# Antibody substitutions against a phage protein

The target is a phage protein: MNDVLEQRLAAKKRDLENQQEYFRIDMKNIEQSNYEDNAINALLYMKKLKTEIAELELVMQLKNTNEL

The starting antibody Fv, numbered sequentially along each chain: VH: QVQLQESGPGLVKPSETLSLTCTVSGGSVTDSKYSWGWIRQPPGKGLEWIGSILSKERERYNPSLKSRVTISVDTSKNQFSLKMNSMTAADTAVYYCAREQRPYYDEDVSSPWKNNFYWGQGTLVTVSS VL: QSALTQPPSVSGAPGQRVAISCTGSSAILLDENGVHWYQQLPRTAPKLLIYGNSERASGVPDRFSGSQSGTSASLVITGLQPEDEADYFCQSLDRRNYRTVFGTGTKVTVL

Predicted starting complex, target first:
């Protein structure tokens, strides 16, 4: 259980880092016709990942304190 | 309805560069819902993803092939292309271009990742002296 | 190597049920990464059957179904027909490397 949760958390943090880098790339390439859609998609995915990371961290914190 | 048509040489000599082009009709290579990919299949064997391109500087490559592969887009011709250097006999395969569904575009919060492909017809590339 | 393992072959008589497993390594968490299934008839390109674990592509008969549980996914064909004789591949995403991965493939033989 904790090993699976740790794997999920690590994967989501990796995804967040990738989306942050994609956003930087999109902002460098404003001459591309699809840059706005790409940047919006990266931001939406970053918001989703941040929520999921916070939820997993809370679950893991509560298990470590035996409050679950 | 989108259609994908591969074009390029069917025979490549060892050590030379493979160059393939995929022409997209019924859709646009700049459509933000999709990325554009190449997949190969050696005769009688399984499928190997080579790479996909969303836009300039947003390419993804199979790590095993990354050092010798370049994928690019020509928006004026509505095409995307594959270049693969240093071809060997092990690179003999059917090469498919494909449209890849992009995950998290038009997000549904509970949906699993959807990176499925819509495939071209494929072109056999033989590496032989 | 492929990160998605499938049995090399399965067989059944017409009208029977066959199931094809697709098993991910610990690095591929199938419960968050959609699993897609393709049918490849001889000398043709793969065709999408199932996407997002269980959604049928347009025109696919309801005797094809997909499911996912834990680290494994399954394609089930009921009422097996002679035209179902083909190779079948699963596909998912290795999110650590942002790599598209295919299963090893399963040949379905209709007896």

All structures and outcomes here are computed predictions, not measurements.

## Trial 1

We try leucine in place of heavy-chain Thr30, aspartate for Pro103 and phenylalanine for Trp113, plus valine for light-chain Glu32. Thr30 grazes target Ser33 and Asn34, Pro103 grazes Asn41, Trp113 rests against Tyr45, and Glu32 pairs with Arg8 and Lys12.

If tested, this variant should fall far behind the starting design. It has no reliable pose. Losing Glu32's charge could contribute, but no substitution is isolated.

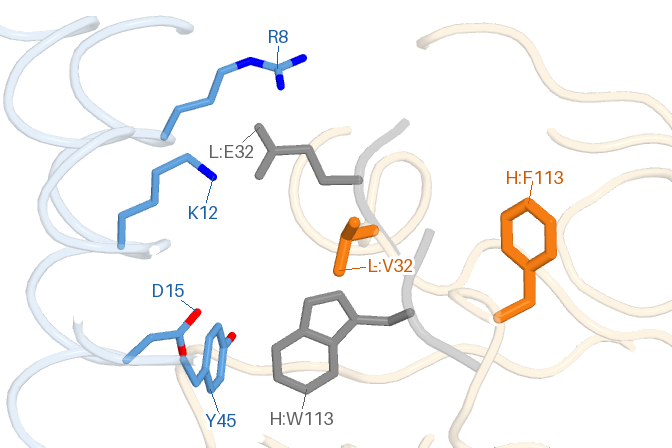
Light-chain Glu32 to valine and heavy-chain Trp113 to phenylalanine, overlaid on the earlier pose, with old side chains gray, new ones orange, and target Arg8, Lys12, Asp15 and Tyr45 blue. Throughout, dashed lines are the polar contacts of just the one model drawn; the text goes by what most predictions agree on, which may be fewer bonds.

## Trial 2

Threonine goes in place of heavy-chain Leu54, a CDR-H2 residue that brushes target Asn34 and Asn38.

This is predicted to reduce affinity sharply, and the docking becomes uncertain. Such faint contacts do not explain so large a loss.

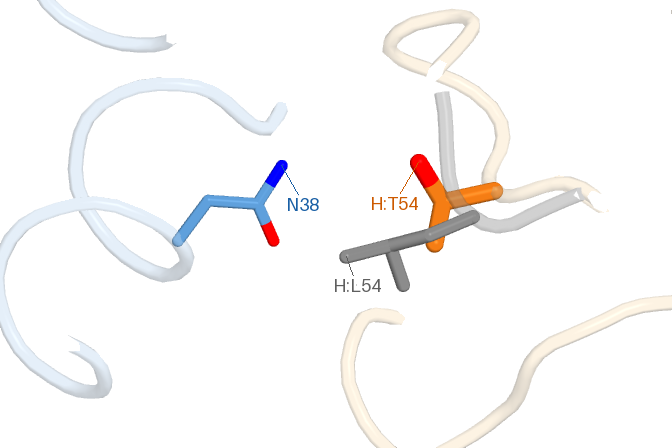
Heavy-chain Leu54 to threonine, overlaid on the earlier pose, near target Asn38.

## Trial 3

Lysine replaces heavy-chain Ser32, tryptophan Tyr104 and glutamine Glu107, while tyrosine replaces light-chain Leu29. Ser32 hydrogen-bonds to target Asp37, Tyr104 skims Asn41, Leu29 skims Arg8, and Glu107 has no lasting contact.

Afterwards the modelled antibody holds on more loosely, without a dependable pose. The added bulk may fit poorly, though we cannot say where.

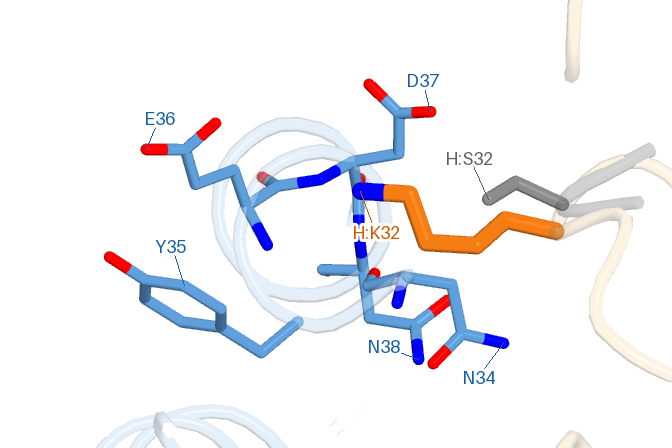
Heavy-chain Ser32 to lysine, overlaid on the earlier pose, near target Asn34, Asp37 and Asn38.

## Trial 4

Phenylalanine goes in place of light-chain Tyr98 in CDR-L3, which hydrogen-bonds to target Asp15 and lies against Asp15 and Asn18.

Predicted affinity comes out behind, and the pose is unresolved. Only the hydroxyl is removed, so its hydrogen bond probably matters.

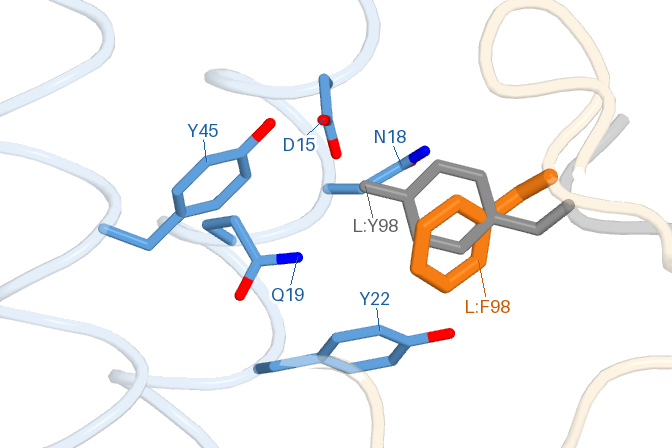
Light-chain Tyr98 to phenylalanine, near target Asp15, Asn18 and Tyr22.

## Trial 5

We put serine in place of heavy-chain Arg102, a CDR-H3 residue hydrogen-bonded to target Asn38.

The affinity prediction goes down, with no trustworthy placement. Serine presumably lacks the reach or charge needed here.

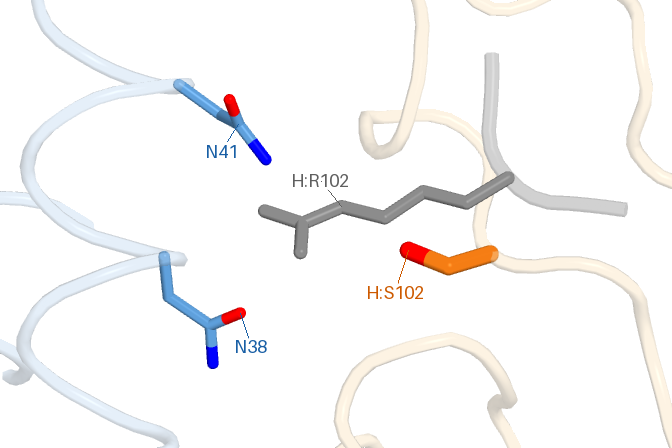
Heavy-chain Arg102 to serine, near target Asn38 and Asn41.

## Trial 6

Asparagine replaces heavy-chain Asp31 and glycine Ser55; asparagine replaces light-chain Ile28 and isoleucine Arg96. Asp31 and Ile28 make no stable contact, Ser55 brushes target Asn34 and Asn38, and Arg96 brushes Gln7 and Arg14.

If tested, this combination should come out ahead, and it becomes the working design. Ile96 settles against target Gln7, Ala10 and Ala11, with a backbone hydrogen bond to Arg14. Asn28 makes a backbone hydrogen bond to Gln7, Asn31 grazes Asn38, and Gly55 stays clear. Covering the alanines with a nonpolar side chain is plausibly helpful, but this trial cannot apportion credit.

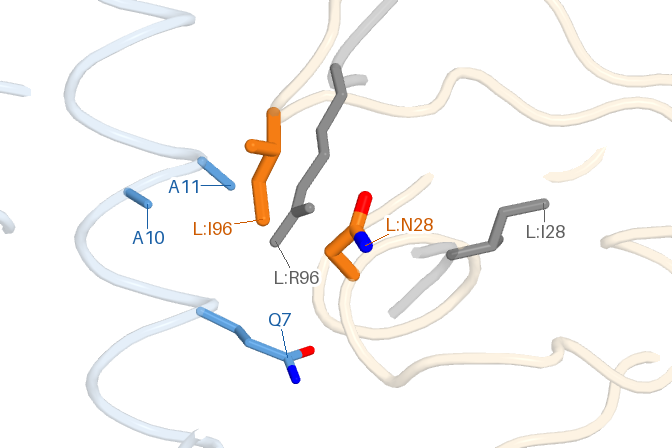
Light-chain Arg96 to isoleucine and Ile28 to asparagine, near target Gln7, Ala10 and Ala11.

## Trial 7

Tyrosine goes in place of heavy-chain Arg60, a CDR-H2 residue with no persistent target contact.

Compared with the working design, this is predicted to reduce affinity. Tyr60 hydrogen-bonds to target Asn18, but heavy-chain Pro103 loses its packing against target Tyr22. The new bond may not repay that loss or the missing charge.

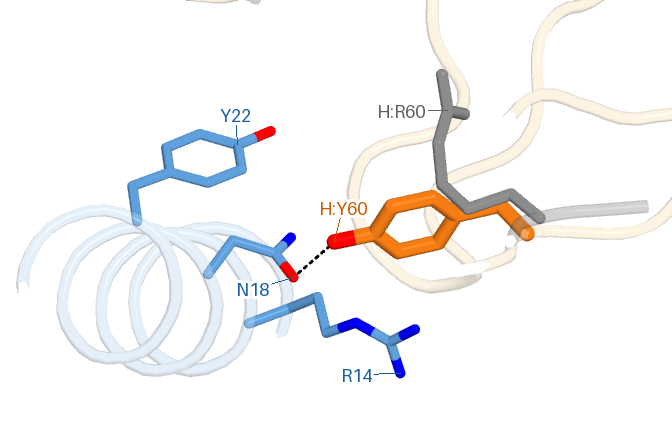
Heavy-chain Arg60 to tyrosine, near target Arg14, Asn18 and Tyr22.

## Trial 8

We try valine in place of heavy-chain Asn31, which lightly contacts target Asn38 from CDR-H1.

The modelled grip loosens. Valine only skims target Asn34. An amide may suit these polar neighbours better, though the contacts are too faint to settle it.

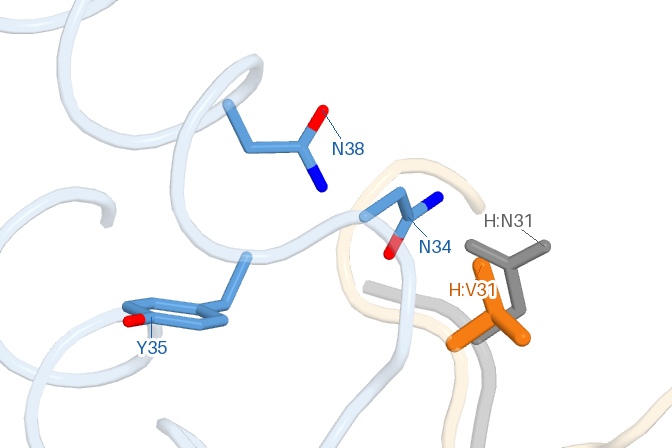
Heavy-chain Asn31 to valine, near target Asn34, Tyr35 and Asn38.

## Trial 9

Arginine returns in place of light-chain Ile96, which lies against target Gln7, Ala10 and Ala11 and bonds to Arg14 through its backbone.

Computed affinity comes out behind the working design. Arginine keeps the backbone bond but loses Ala10, and light-chain Arg95 loses its packing against target Ala11. This reversion isolates a benefit of isoleucine, probably a snugger fit without a positive charge near Arg14.

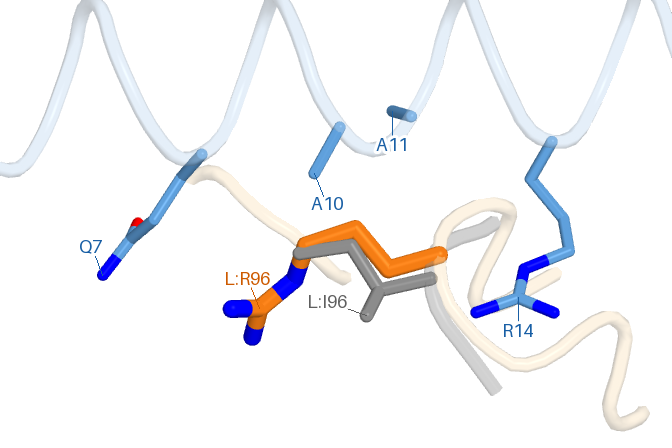
Light-chain Ile96 to arginine, near target Gln7, Ala10, Ala11 and Arg14.

## Trial 10

Alanine goes in place of light-chain Asp31, which forms a salt bridge from CDR-L1 to target Arg8.

Predicted affinity stays about level, and we keep aspartate. Alanine makes no lasting contact, and heavy-chain Ser32 loses a hydrogen bond to target Asn38. However, light-chain Glu32 takes over the bridge to Arg8, which likely compensates.

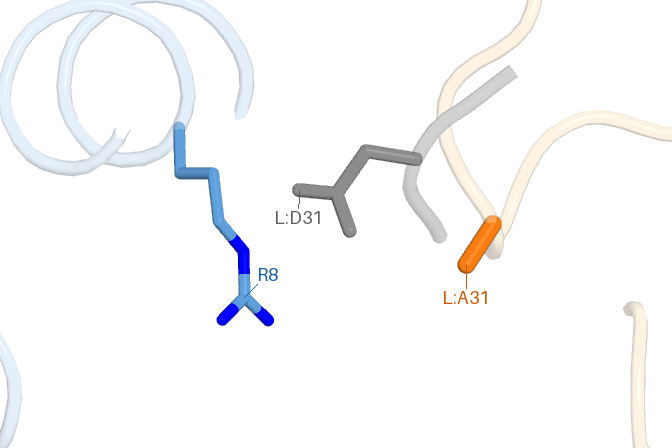
Light-chain Asp31 to alanine, near target Arg8.

## Trial 11

Phenylalanine replaces heavy-chain Leu54, with arginine for light-chain Ile96 and Asn97, and proline for Tyr98. In the working design, Leu54 rests against target Tyr22 and Ile25, Ile96 covers Gln7, Ala10 and Ala11, and Asn97 grazes Arg14. Tyr98 lies against Asn18 and hydrogen-bonds to Tyr22.

If tested, this variant should fall far behind. No credible pose emerges. Arg96 is already unfavorable alone, and proline may distort CDR-L3, but their shares are unknown.

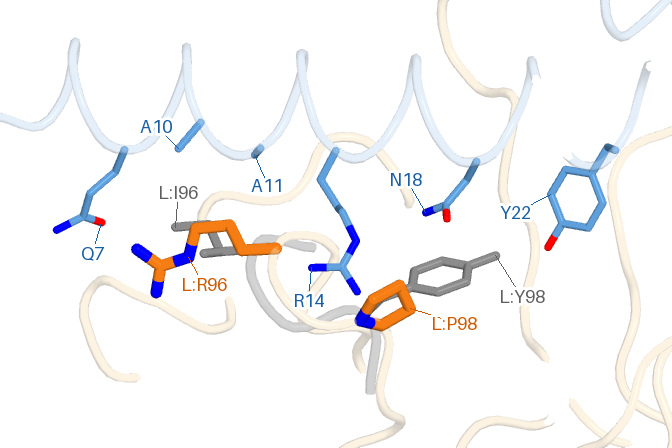
Light-chain Ile96 to arginine and Tyr98 to proline, overlaid on the earlier pose, near target Ala10, Ala11, Arg14, Asn18 and Tyr22.

## Trial 12

We put valine in place of light-chain Ile96, the residue covering target Gln7, Ala10 and Ala11.

This is predicted to roughly preserve affinity, and isoleucine stays. Valine keeps the alanine contacts and the backbone bond to target Arg14. It loses Gln7, and heavy-chain Ser32 loses its bond to target Asn38. The alanines therefore seem to be what counts.

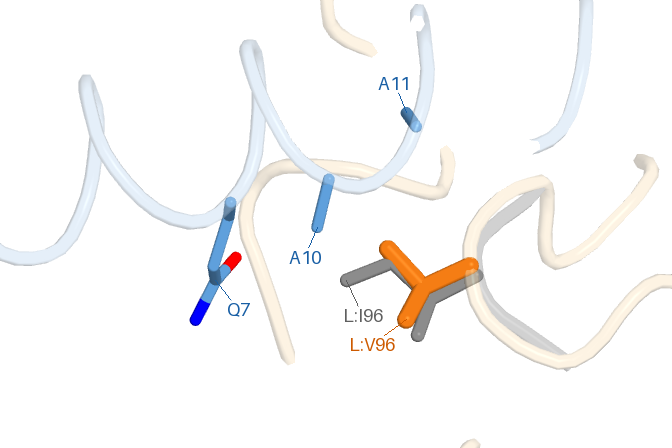
Light-chain Ile96 to valine, near target Gln7, Ala10 and Ala11.

## Trial 13

Arginine replaces heavy-chain Tyr105, with glutamate for light-chain Asp31, threonine for Arg95 and leucine for Ile96. Tyr105 lies along target Leu44, Tyr45 and Lys48, its backbone bonded to Asn41. Asp31 pairs with Arg8, Arg95 pairs with Asp15 despite nearby Lys12, and Ile96 covers Gln7, Ala10 and Ala11.

The modelled antibody now holds on far more loosely. Glu31 keeps its salt bridge, but Thr95 loses Asp15 and Leu96 retains only Ala10. Arg105 loses the backbone bond and brings positive charge close to target Lys48. Heavy-chain Glu57 gains packing against target Lys28, while heavy-chain Tyr104 slips off target Asn41. Repulsion and lost contacts could both contribute.

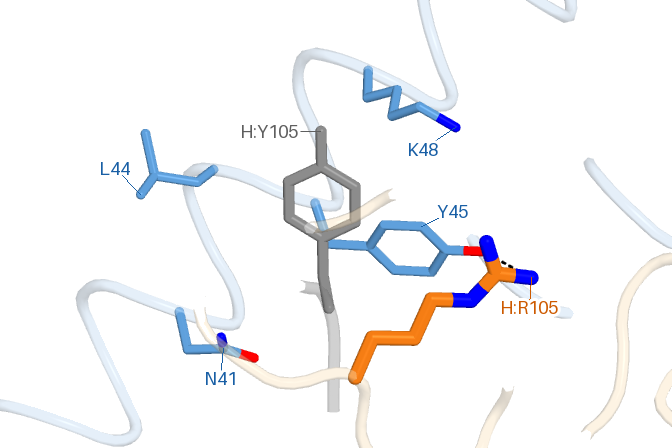
Heavy-chain Tyr105 to arginine, near target Asn41, Leu44, Tyr45 and Lys48.

## Trial 14

Glycine goes in place of heavy-chain Ser110, a CDR-H3 residue with no regular target contact.

Predicted affinity comes out ahead, making this the working design. Glycine also stays clear of the target, and heavy-chain Ser32 loses its bond to target Asn38. Contacts do not explain the gain; perhaps glycine lets the loop bend more comfortably.

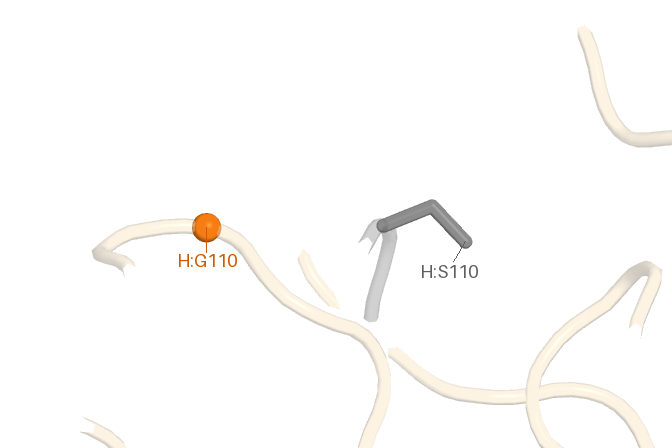
Heavy-chain Ser110 to glycine, with the old binder overlaid on the new pose and no target residue close enough to draw.

## Trial 15

We try isoleucine in place of heavy-chain Tyr105, which lies along target Leu44, Tyr45 and Lys48 and bonds to Asn41 through its backbone.

The affinity prediction goes up, and isoleucine is carried forward. It keeps the backbone bond and nestles against target Asn41 and Tyr45, giving up Leu44 and Lys48. A compact nonpolar side chain may fit between these helical turns better than a long ring.

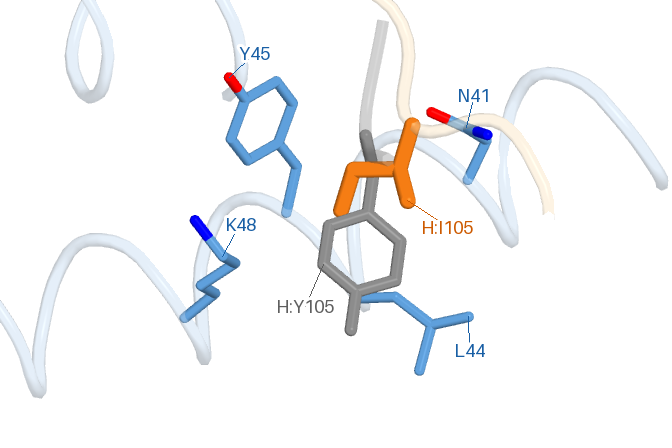
Heavy-chain Tyr105 to isoleucine, near target Asn41, Leu44, Tyr45 and Lys48.

## What this target wants

The best design carries heavy-chain Asn31, Gly55, Ile105 and Gly110 with light-chain Asn28 and Ile96. It is predicted to bind far better than the starting design, in a confident pose.

Its sequence: VH: QVQLQESGPGLVKPSETLSLTCTVSGGSVTNSKYSWGWIRQPPGKGLEWIGSILGKERERYNPSLKSRVTISVDTSKNQFSLKMNSMTAADTAVYYCAREQRPYIDEDVGSPWKNNFYWGQGTLVTVSS VL: QSALTQPPSVSGAPGQRVAISCTGSSANLLDENGVHWYQQLPRTAPKLLIYGNSERASGVPDRFSGSQSGTSASLVITGLQPEDEADYFCQSLDRINYRTVFGTGTKVTVL

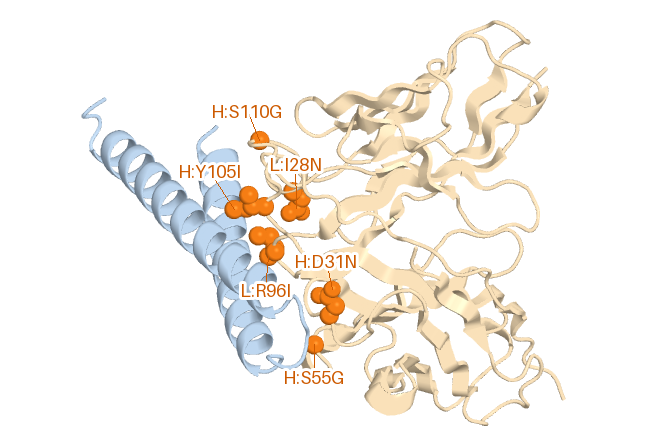
The final complex, with target pale blue, binder pale orange, and side chains that differ from the start as orange spheres.

The predictions favor compact, branched nonpolar residues at light-chain 96, over target Ala10 and Ala11, and at heavy-chain 105, against target Asn41 and Tyr45. They also favor asparagine over valine at heavy-chain 31, and glycine over serine at heavy-chain 110. In the final model, heavy-chain Leu54 covers target Tyr22 and Ile25, and heavy-chain Trp113 meets target Tyr45.

Complementary polar groups surround this packing. Light-chain Asp31 pairs with target Arg8 and Lys12, although a neighbouring acid seems able to cover for it. Light-chain Arg95 and the Tyr98 hydroxyl engage target Asp15. Heavy-chain Arg58 and Arg60 pair with target Glu21, heavy-chain Arg102 with target Asp26, and heavy-chain Glu57 with target Lys28.

The predictions argue against threonine at heavy-chain 54, tyrosine at 60 and serine at 102, and against arginine at light-chain 96 or phenylalanine at 98. More tentatively, they discourage positive charge beside target Lys48.